# Fitting a minibinder to a YbaB/EbfC protein

This site poses a problem of mixed chemistry. Its helices display aromatic and aliphatic side chains among charged ones, so a binder must cover greasy surface without stranding charges away from water or a partner. The target is a YbaB/EbfC DNA-binding family protein from Pseudonocardiaceae.

Target sequence: MSGTHWERQVAETAQRYQDMRNRVAQLSVTEVSRDGMVQVTVSASGHLTDLTLKERWRPTPATRIAVEIMQCVRRAQARIPDLLQQAMIETVGPRDPAAHLIVAEARERFPQPPELEPTPPAPRTGIAGGEDDWDGRPVMEDIQ

Starting minibinder, 75 residues: ESRAERRRRRLRRLLDEKEREIRRELRRLRRSGGGSAGEIAALEAQLRVIRRAKRALDDPYLAVFAIAVLQQLSN

Here is the predicted structure of the unmutated complex.
């Protein structure tokens, strides 16, 4: 096998990962509260990138607005893992082991929210947040 | 330090180790005069790929390309 053929195959793989990264960089998730008063937008990293509050005739307590904001943020974030998985399927394919690692990490970071709870409940710090420490052994040894 | 940062640091270490291994083999082949042009070209191609993978480590979503490279180099 010539190095040129192998090098072309690796370049094609690199292009698929570049396509995935570009698709992910364009991910934007918008959620709106049930009454339409709060709109949030988050990036694929889960960062809040936009927040819009609608003015209303009647005052709404600040504590209720804060709860609605956090509920919208959690709902938007909860959509991220499935969107990442779809982007990866469409670019690098459904069987890519490294892509599965990215999706698994996103599901740990952005779990589905519990039923609506007032903000702030104590953080769920006990969720399995163990290190994903890739130590460079052959991937098959490091797969769980 | 985040999980992704630890992974990136580990991948860089593994790529550096592989790069050093390949450079040593190239020096051996060139010094002995026994290496074919095809063997040398294959190792040089591997070095180019490793350098590309190391540049990709700066982006968390591109960093997983290094995993694919390391898997292919362990065959």
């Amino acid at each position: 096998m010539s190095g040129t053929h192998w090098e072309r195959q690796v370049a094609e793989t690199a292009q698929r990962y570049q396509d995935m990264r570009n698709r992910v960089a364009q991910l934007s998730v918008t959620e709106v509260s049930r009454d339409g008063m709060v709109q949030v937008t988050v990036s694929a990293s889960g960062h809040l990138t936009d927040l819009t509050l609608k003015e209303r005739w009647r005052p709404t307590p600040a504590t209720r607005i804060a709860v609605e904001i956090m509920q919208c943020v959690r709902r938007a974030q909860a959509r991220i893992p499935d969107l990442l998985q779809q982007a990866m399927i469409e670019t690098v394919g459904p069987r890519d082991p490294a892509a599965h690692l990215i999706v698994a990490e996103a599901r740990e970071r952005f779990p589905q929210p519990p039923e609506l709870e007032p903000t702030p409940p104590a953080p769920r710090t006990g969720i399995a947040g163990g290190e994903d420490d890739w130590d460079g052994r052959p991937v098959m040894e490091d797969i769980q | 330090e985040s999980r992704a940062e630890r992974r990136r640091r580990r991948l860089r270490r593994l790529l550096d180790e592989k790069e050093r291994e390949i450079r040593r083999e190239l020096r051996r082949l060139r010094r002995s005069g026994g290496g074919s042009a095809g063997e040398i070209a294959a190792l040089e191609a591997q070095l180019r790929v490793i350098r590309r993978a190391k540049r990709a480590l700066d982006d968390p979503y591109l960093a997983v390309f290094a995993i694919a490279v390391l898997q292919q180099l362990s065959n």

All structures and binding changes here come from computation, not measurement. Each variant carries binder mutations and is compared with the incumbent, the best design so far.

## A68V

A68, in binder helix 3, only grazes target Y17. Assume A68V is introduced. Is binding predicted to drop?

Prediction: Yes, sharply. No reliable complex emerges, so contacts cannot explain why two extra methyl groups cost so much here. The starting design stays.

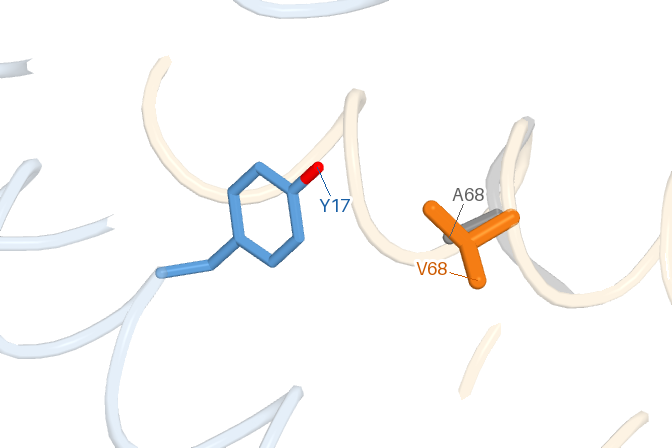
A68V overlaid on the incumbent's pose near target Y17, with old side chains gray, new ones orange and target residues blue. Dashes in these pictures mark polar contacts in a single prediction; the text follows the consensus of the predictions, so the two can differ.

## L11A

L11, in binder helix 1, rests against target W134. Does L11A strengthen, weaken or preserve binding?

Prediction: It weakens binding, by this estimate, and is dropped. Alanine holds no lasting contact, and binder F65 loses target T13. A methyl group is probably too short to reach the tryptophan.

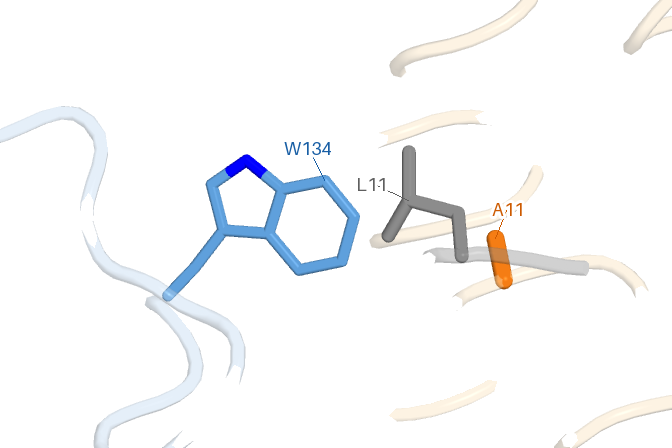
L11A beside target W134.

## A42T

A42, in binder helix 2, has no consistent target partner. What happens to binding with A42T?

Prediction: Computed binding stays put, as does the incumbent. Threonine touches target G3 and hydrogen-bonds to its backbone, while binder A45 gains target E7. The new bond may merely replace one with water.

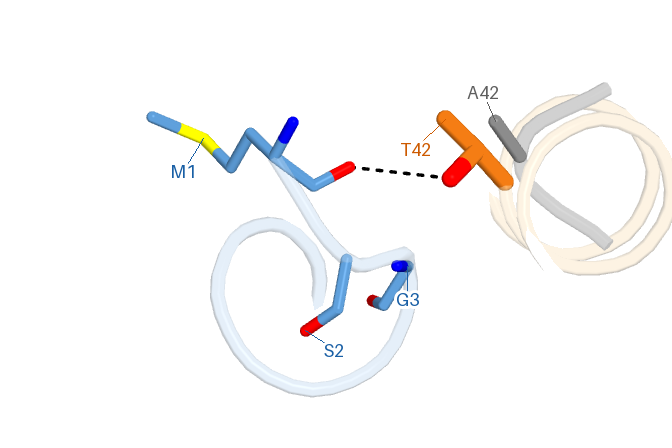
A42T near target M1, S2 and G3.

## V49L

V49, in binder helix 2, nestles against target W6 and V10. Characterise the effect of V49L.

Prediction: Very unfavourable: modelled binding suffers, no dependable pose is found, and valine stays. Leucine is also hydrophobic, so its size or shape is the likely problem.

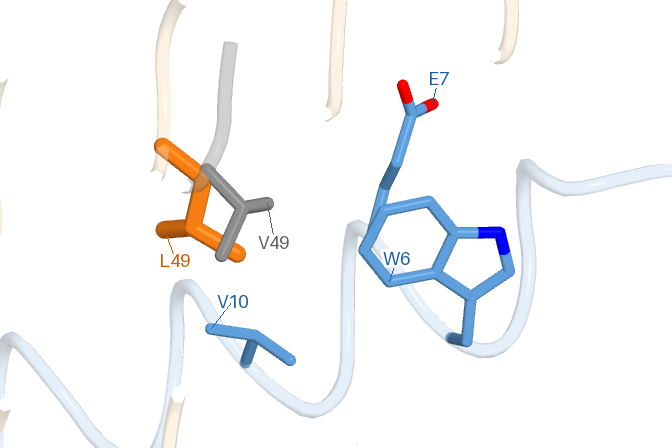
V49L with target W6, E7 and V10.

## L29R, A56F and F65Y

Binder L29 (helix 1) and A56 (helix 2) lack stable target contacts, while F65 (helix 3) covers target V10, T13, A14 and Y17. Sort the combination of L29R, A56F and F65Y: stronger binder, weaker binder or no change?

Prediction: A stronger binder, as modelled, and the new incumbent. F56 reaches target A14 and Q18, Y65 adds a hydrogen bond to the backbone of target V10, and R29 remains unengaged. Binder A45 and R52 gain target E7 and A14, respectively. Broader coverage of this target helix plausibly helps, but no mutation is isolated.

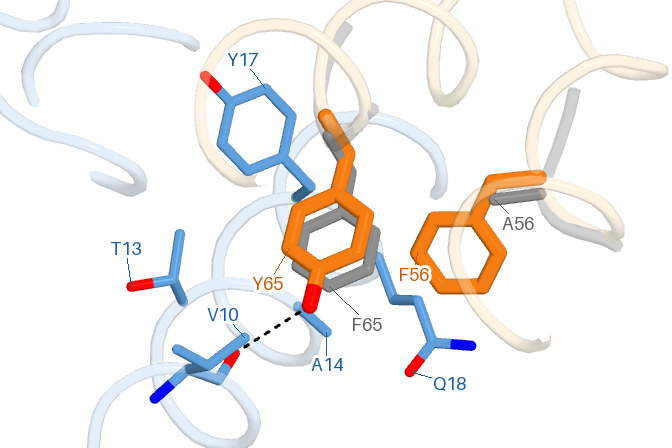
F65Y and A56F against target V10, T13, A14, Y17 and Q18.

## R23E, F56Y and I67L

Binder R23 (helix 1) has no regular partner, F56 lies on target A14 and Q18, and binder I67 (helix 3) meets target A98. Assume R23E, F56Y and I67L are introduced. Is binding predicted to drop?

Prediction: Yes, steeply, and none is kept. E23 stays unengaged and L67 retains its contact, but Y56 merely brushes target Q18 and binder R52 loses target A14. The added hydroxyl may fit poorly, though the other mutations could contribute.

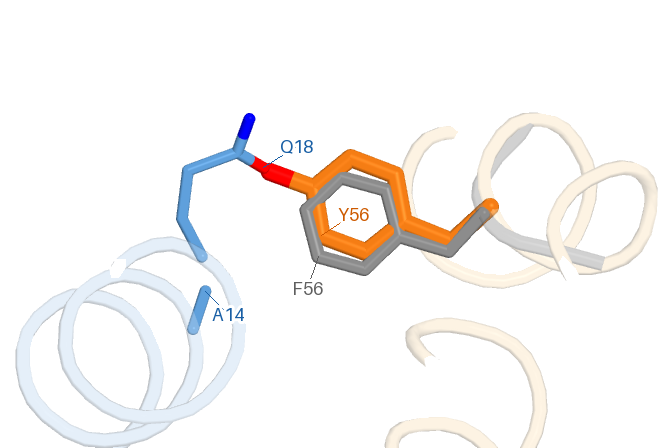
F56Y near target A14 and Q18, with the old binder overlaid on the new pose.

## A45G, F56W and L62M

Binder A45 (helix 2) touches target E7, binder F56 covers target A14 and Q18, and binder L62 (helix 3) meets target Y17, Q18 and R21. Do A45G, F56W and L62M together strengthen, weaken or preserve binding?

Prediction: They weaken it, by this estimate, and are discarded. W56 and M62 keep the same partners, but G45 only skims target W6 and E7. Binder Y61 trades target R21 for L84 and the A44 backbone, and binder Y65 loses its hydrogen bond. Glycine may loosen the helix, although its share is unresolved.

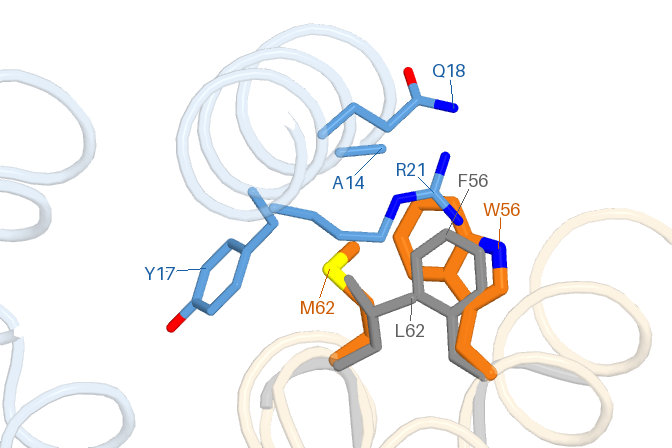
L62M and F56W near target A14, Y17, Q18 and R21, with the old binder overlaid.

## V49F

Binder V49 sits against target W6 and V10. What happens to binding with V49F?

Prediction: Computed binding decreases greatly, with no credible pose, so valine remains. Two larger hydrophobic residues have now fared badly, suggesting a tight space.

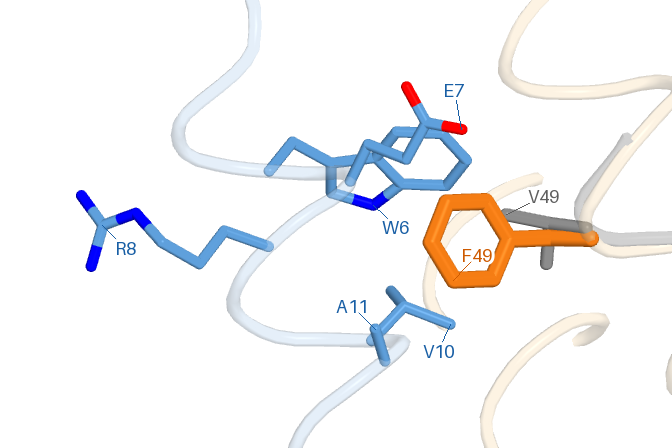
V49F overlaid on the incumbent's pose, with target W6, E7, R8, V10 and A11.

## A45Y

Binder A45 leans on target E7. Characterise the effect of A45Y.

Prediction: Unfavourable: modelled binding suffers, and alanine stays. Tyrosine reaches target W6 and E7, but binder R48 loses its salt bridge to target E7, while binder V49 and F56 lose target W6 and A14, respectively. The ring seems to gain its place at their expense.

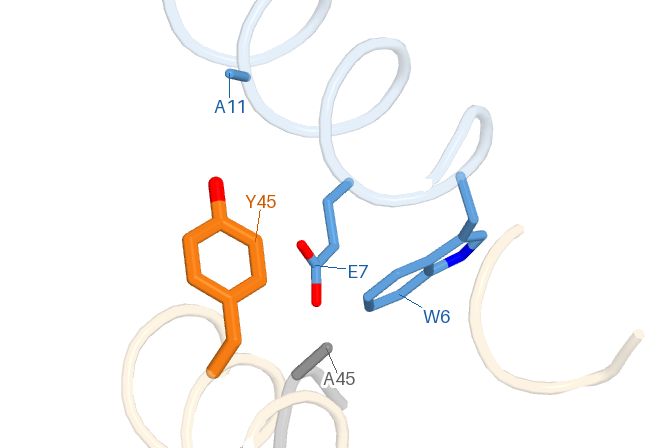
A45Y with target W6, E7 and A11.

## Q71L

Q71, in binder helix 3, makes no persistent target contact. Is the Q71L variant stronger, weaker or unchanged?

Prediction: A far weaker binder, as computed, and it is set aside. No trustworthy complex forms in the model, and the contacts offer no explanation.

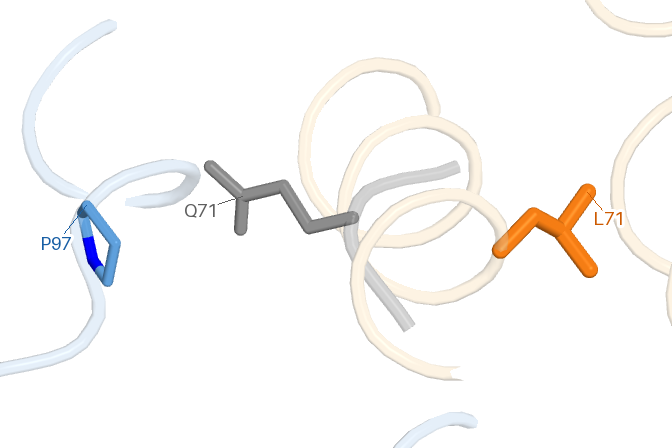
Q71L overlaid on the incumbent's pose near target P97.

## Y65F

Binder Y65 covers target V10, T13, A14 and Y17 and hydrogen-bonds to the V10 backbone. Assume Y65F is introduced. Is binding predicted to drop?

Prediction: No, it is predicted to stay level, and the incumbent stands. Phenylalanine loses the bond but keeps the packing, so the ring apparently matters more than the hydroxyl. That points toward A56F for the earlier gain, though L29R is not excluded.

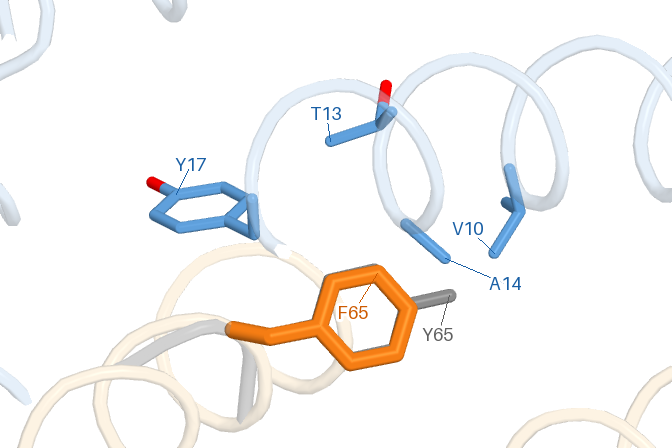
Y65F against target V10, T13, A14 and Y17, with the old binder overlaid.

## Y65W

Binder Y65 still spans target V10, T13, A14 and Y17. Does Y65W strengthen, weaken or preserve binding?

Prediction: It strengthens binding, by this estimate, and joins the incumbent. Tryptophan keeps those partners and hydrogen-bonds to target T13 instead of the V10 backbone, while binder R52 loses target A14. The broader indole probably covers this patch more fully, with its NH suited to the threonine.

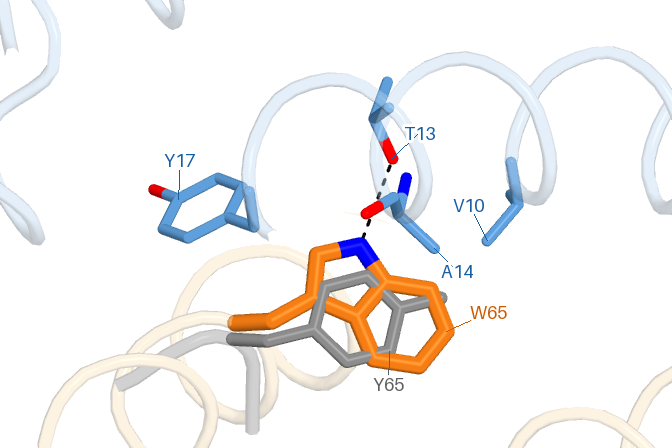
Y65W against target V10, T13, A14 and Y17.

## V64A

V64, in binder helix 3, contacts target Y17, A98 and I102. What happens to binding with V64A?

Prediction: Expected binding falls sharply, so valine stays. Alanine keeps target Y17 and A98 but misses I102. Binder R3 also loses target E105, although binder W65 gains a hydrogen bond to the target V10 backbone. Trimming the valine likely leaves a gap between target helices.

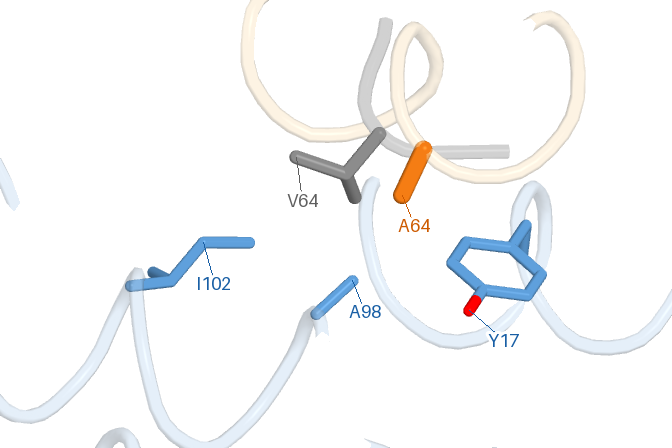
V64A among target Y17, A98 and I102.

## R52M, F56L and Q72H

Binder R52 (helix 2) grazes target A11, A14 and Q18, binder F56 rests on the latter two, and binder Q72 (helix 3) skims target W6 and V10. Characterise the joint effect of R52M, F56L and Q72H.

Prediction: Very unfavourable for modelled binding, and none is retained. Losing the aromatic ring may matter, but with simultaneous mutations and no reliable pose, the cause stays open.

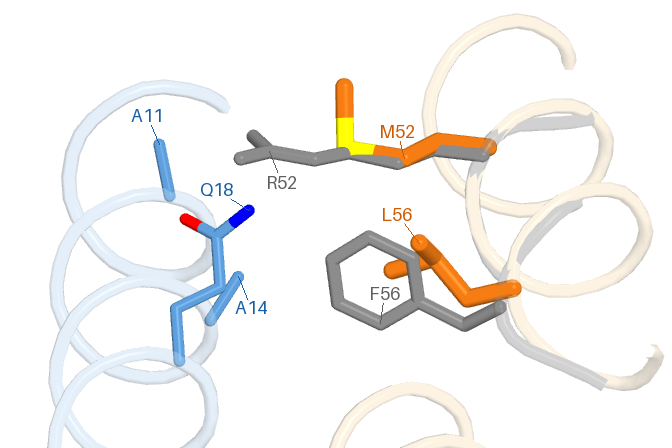
R52M and F56L overlaid on the incumbent's pose near target A11, A14 and Q18.

## R3K

R3, in binder helix 1, touches target E105 and forms a salt bridge with target E108. Sort R3K: stronger, weaker or no change?

Prediction: No appreciable change in computed binding, and arginine stays. Lysine keeps only the salt bridge, suggesting that positive charge is enough here.

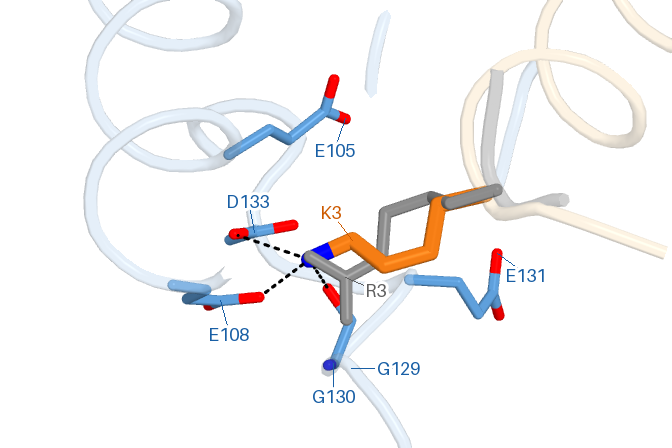
R3K near target E105, E108, G129, G130, E131 and D133, with the old binder overlaid.

## Q72I

Binder Q72 lightly brushes target W6 and V10. Assume Q72I is introduced. Is binding predicted to drop?

Prediction: Yes, by a lot, and glutamine remains. Isoleucine does settle against target W6, so the contacts do not account for the loss.

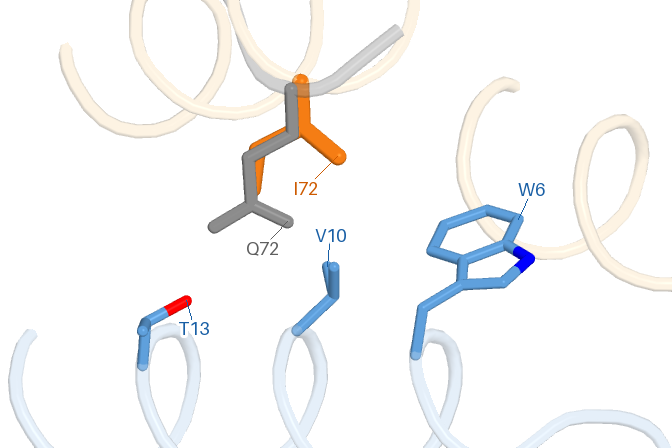
Q72I with target W6, V10 and T13.

## W65I

Binder W65 covers target V10, T13, A14 and Y17, hydrogen-bonding to T13. Does W65I strengthen, weaken or preserve binding?

Prediction: It weakens binding severely, by this estimate, leaving no convincing pose. Tryptophan stays. A compact, branched side chain probably cannot replace the flat face that all three aromatics offer.

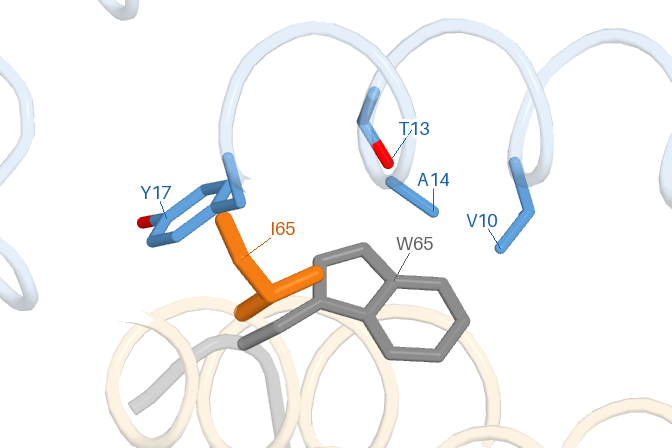
W65I overlaid on the incumbent's pose against target V10, T13, A14 and Y17.

## A68V

In the present incumbent, binder A68 has no lasting target contact. What happens to binding with A68V?

Prediction: Computed binding increases, and this variant becomes the incumbent. Valine meets target Y17, binder R52 hydrogen-bonds to target Q18, and binder Q72 settles against target W6. The same mutation fares very badly in the starting design, so the intervening mutations presumably alter the fit enough to accommodate it.

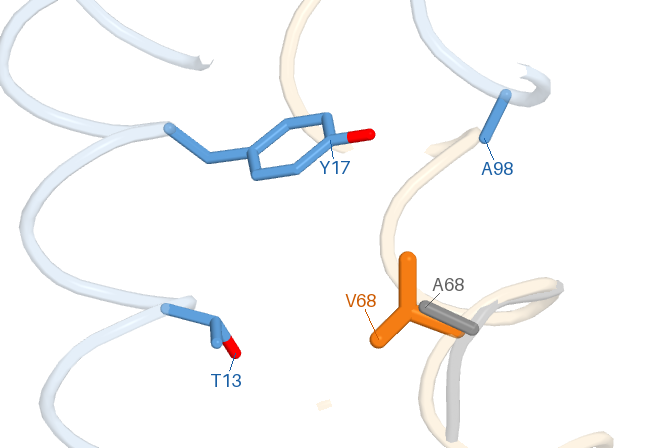
A68V near target T13, Y17 and A98, with the old binder overlaid.

## R10T

R10, in binder helix 1, touches target W134 and D135 in the starting design but has no steady partner now. Characterise the effect of R10T.

Prediction: Unfavourable: modelled binding suffers, and arginine stays. Threonine is likewise unengaged, and binder A45 loses target G3. The contacts explain little, though threonine's lower helix propensity may contribute.

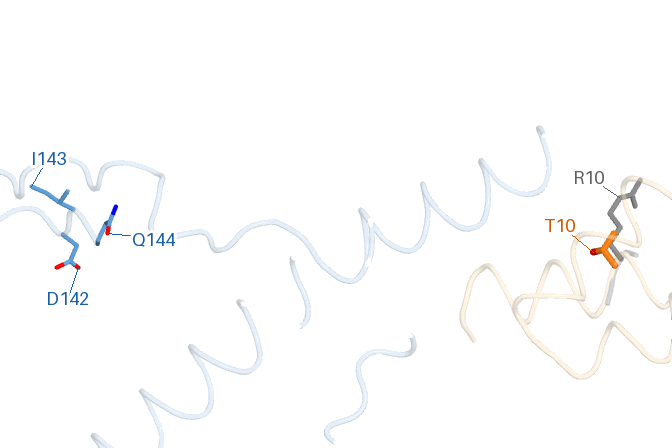
R10T near target D142, I143 and Q144.

## What this target wants

The best design carries L29R, A56F, F65W and A68V. It is predicted to bind far better than the start, through a confidently modelled interface.

Final sequence: ESRAERRRRRLRRLLDEKEREIRRELRRRRRSGGGSAGEIAALEAQLRVIRRAKRFLDDPYLAVWAIVVLQQLSN

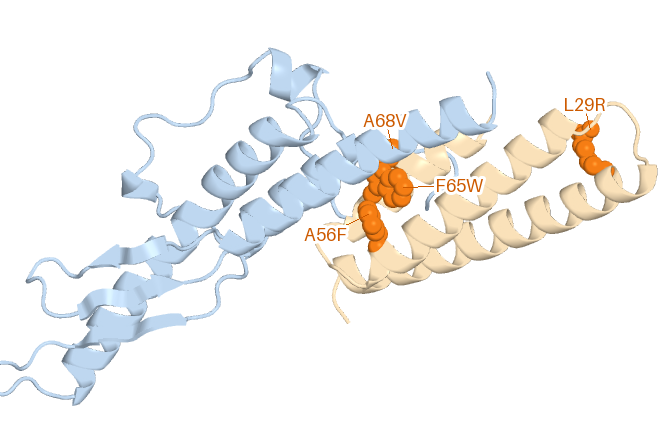
The final complex, with the target pale blue, the binder pale orange and side chains that differ from the start as orange spheres.

The predictions favor aromatic cover along the target helix from V10 to Q18: phenylalanine at binder position 56, although it is never tested alone, and a ring at 65, with tryptophan the best tried. Compact hydrophobic residues complete the fit. Binder V49 meets target W6 and V10, and binder V64 bridges target Y17, A98 and I102. Valine at binder position 68 helps only in the later background.

Around this core, the modelled charges pair up. Binder R3, R7 and R48 meet target E108, E105 and E7, respectively, and binder D59 meets target R21. Lysine serves about as well at position 3.

The predictions disfavor extra bulk at binder positions 45 and 49, truncation at 11 and 64, and loss of the ring at 65. They also favor keeping binder R10, Q71 and Q72 over the replacements tried, so sparse target contact does not mean that a position is free to change.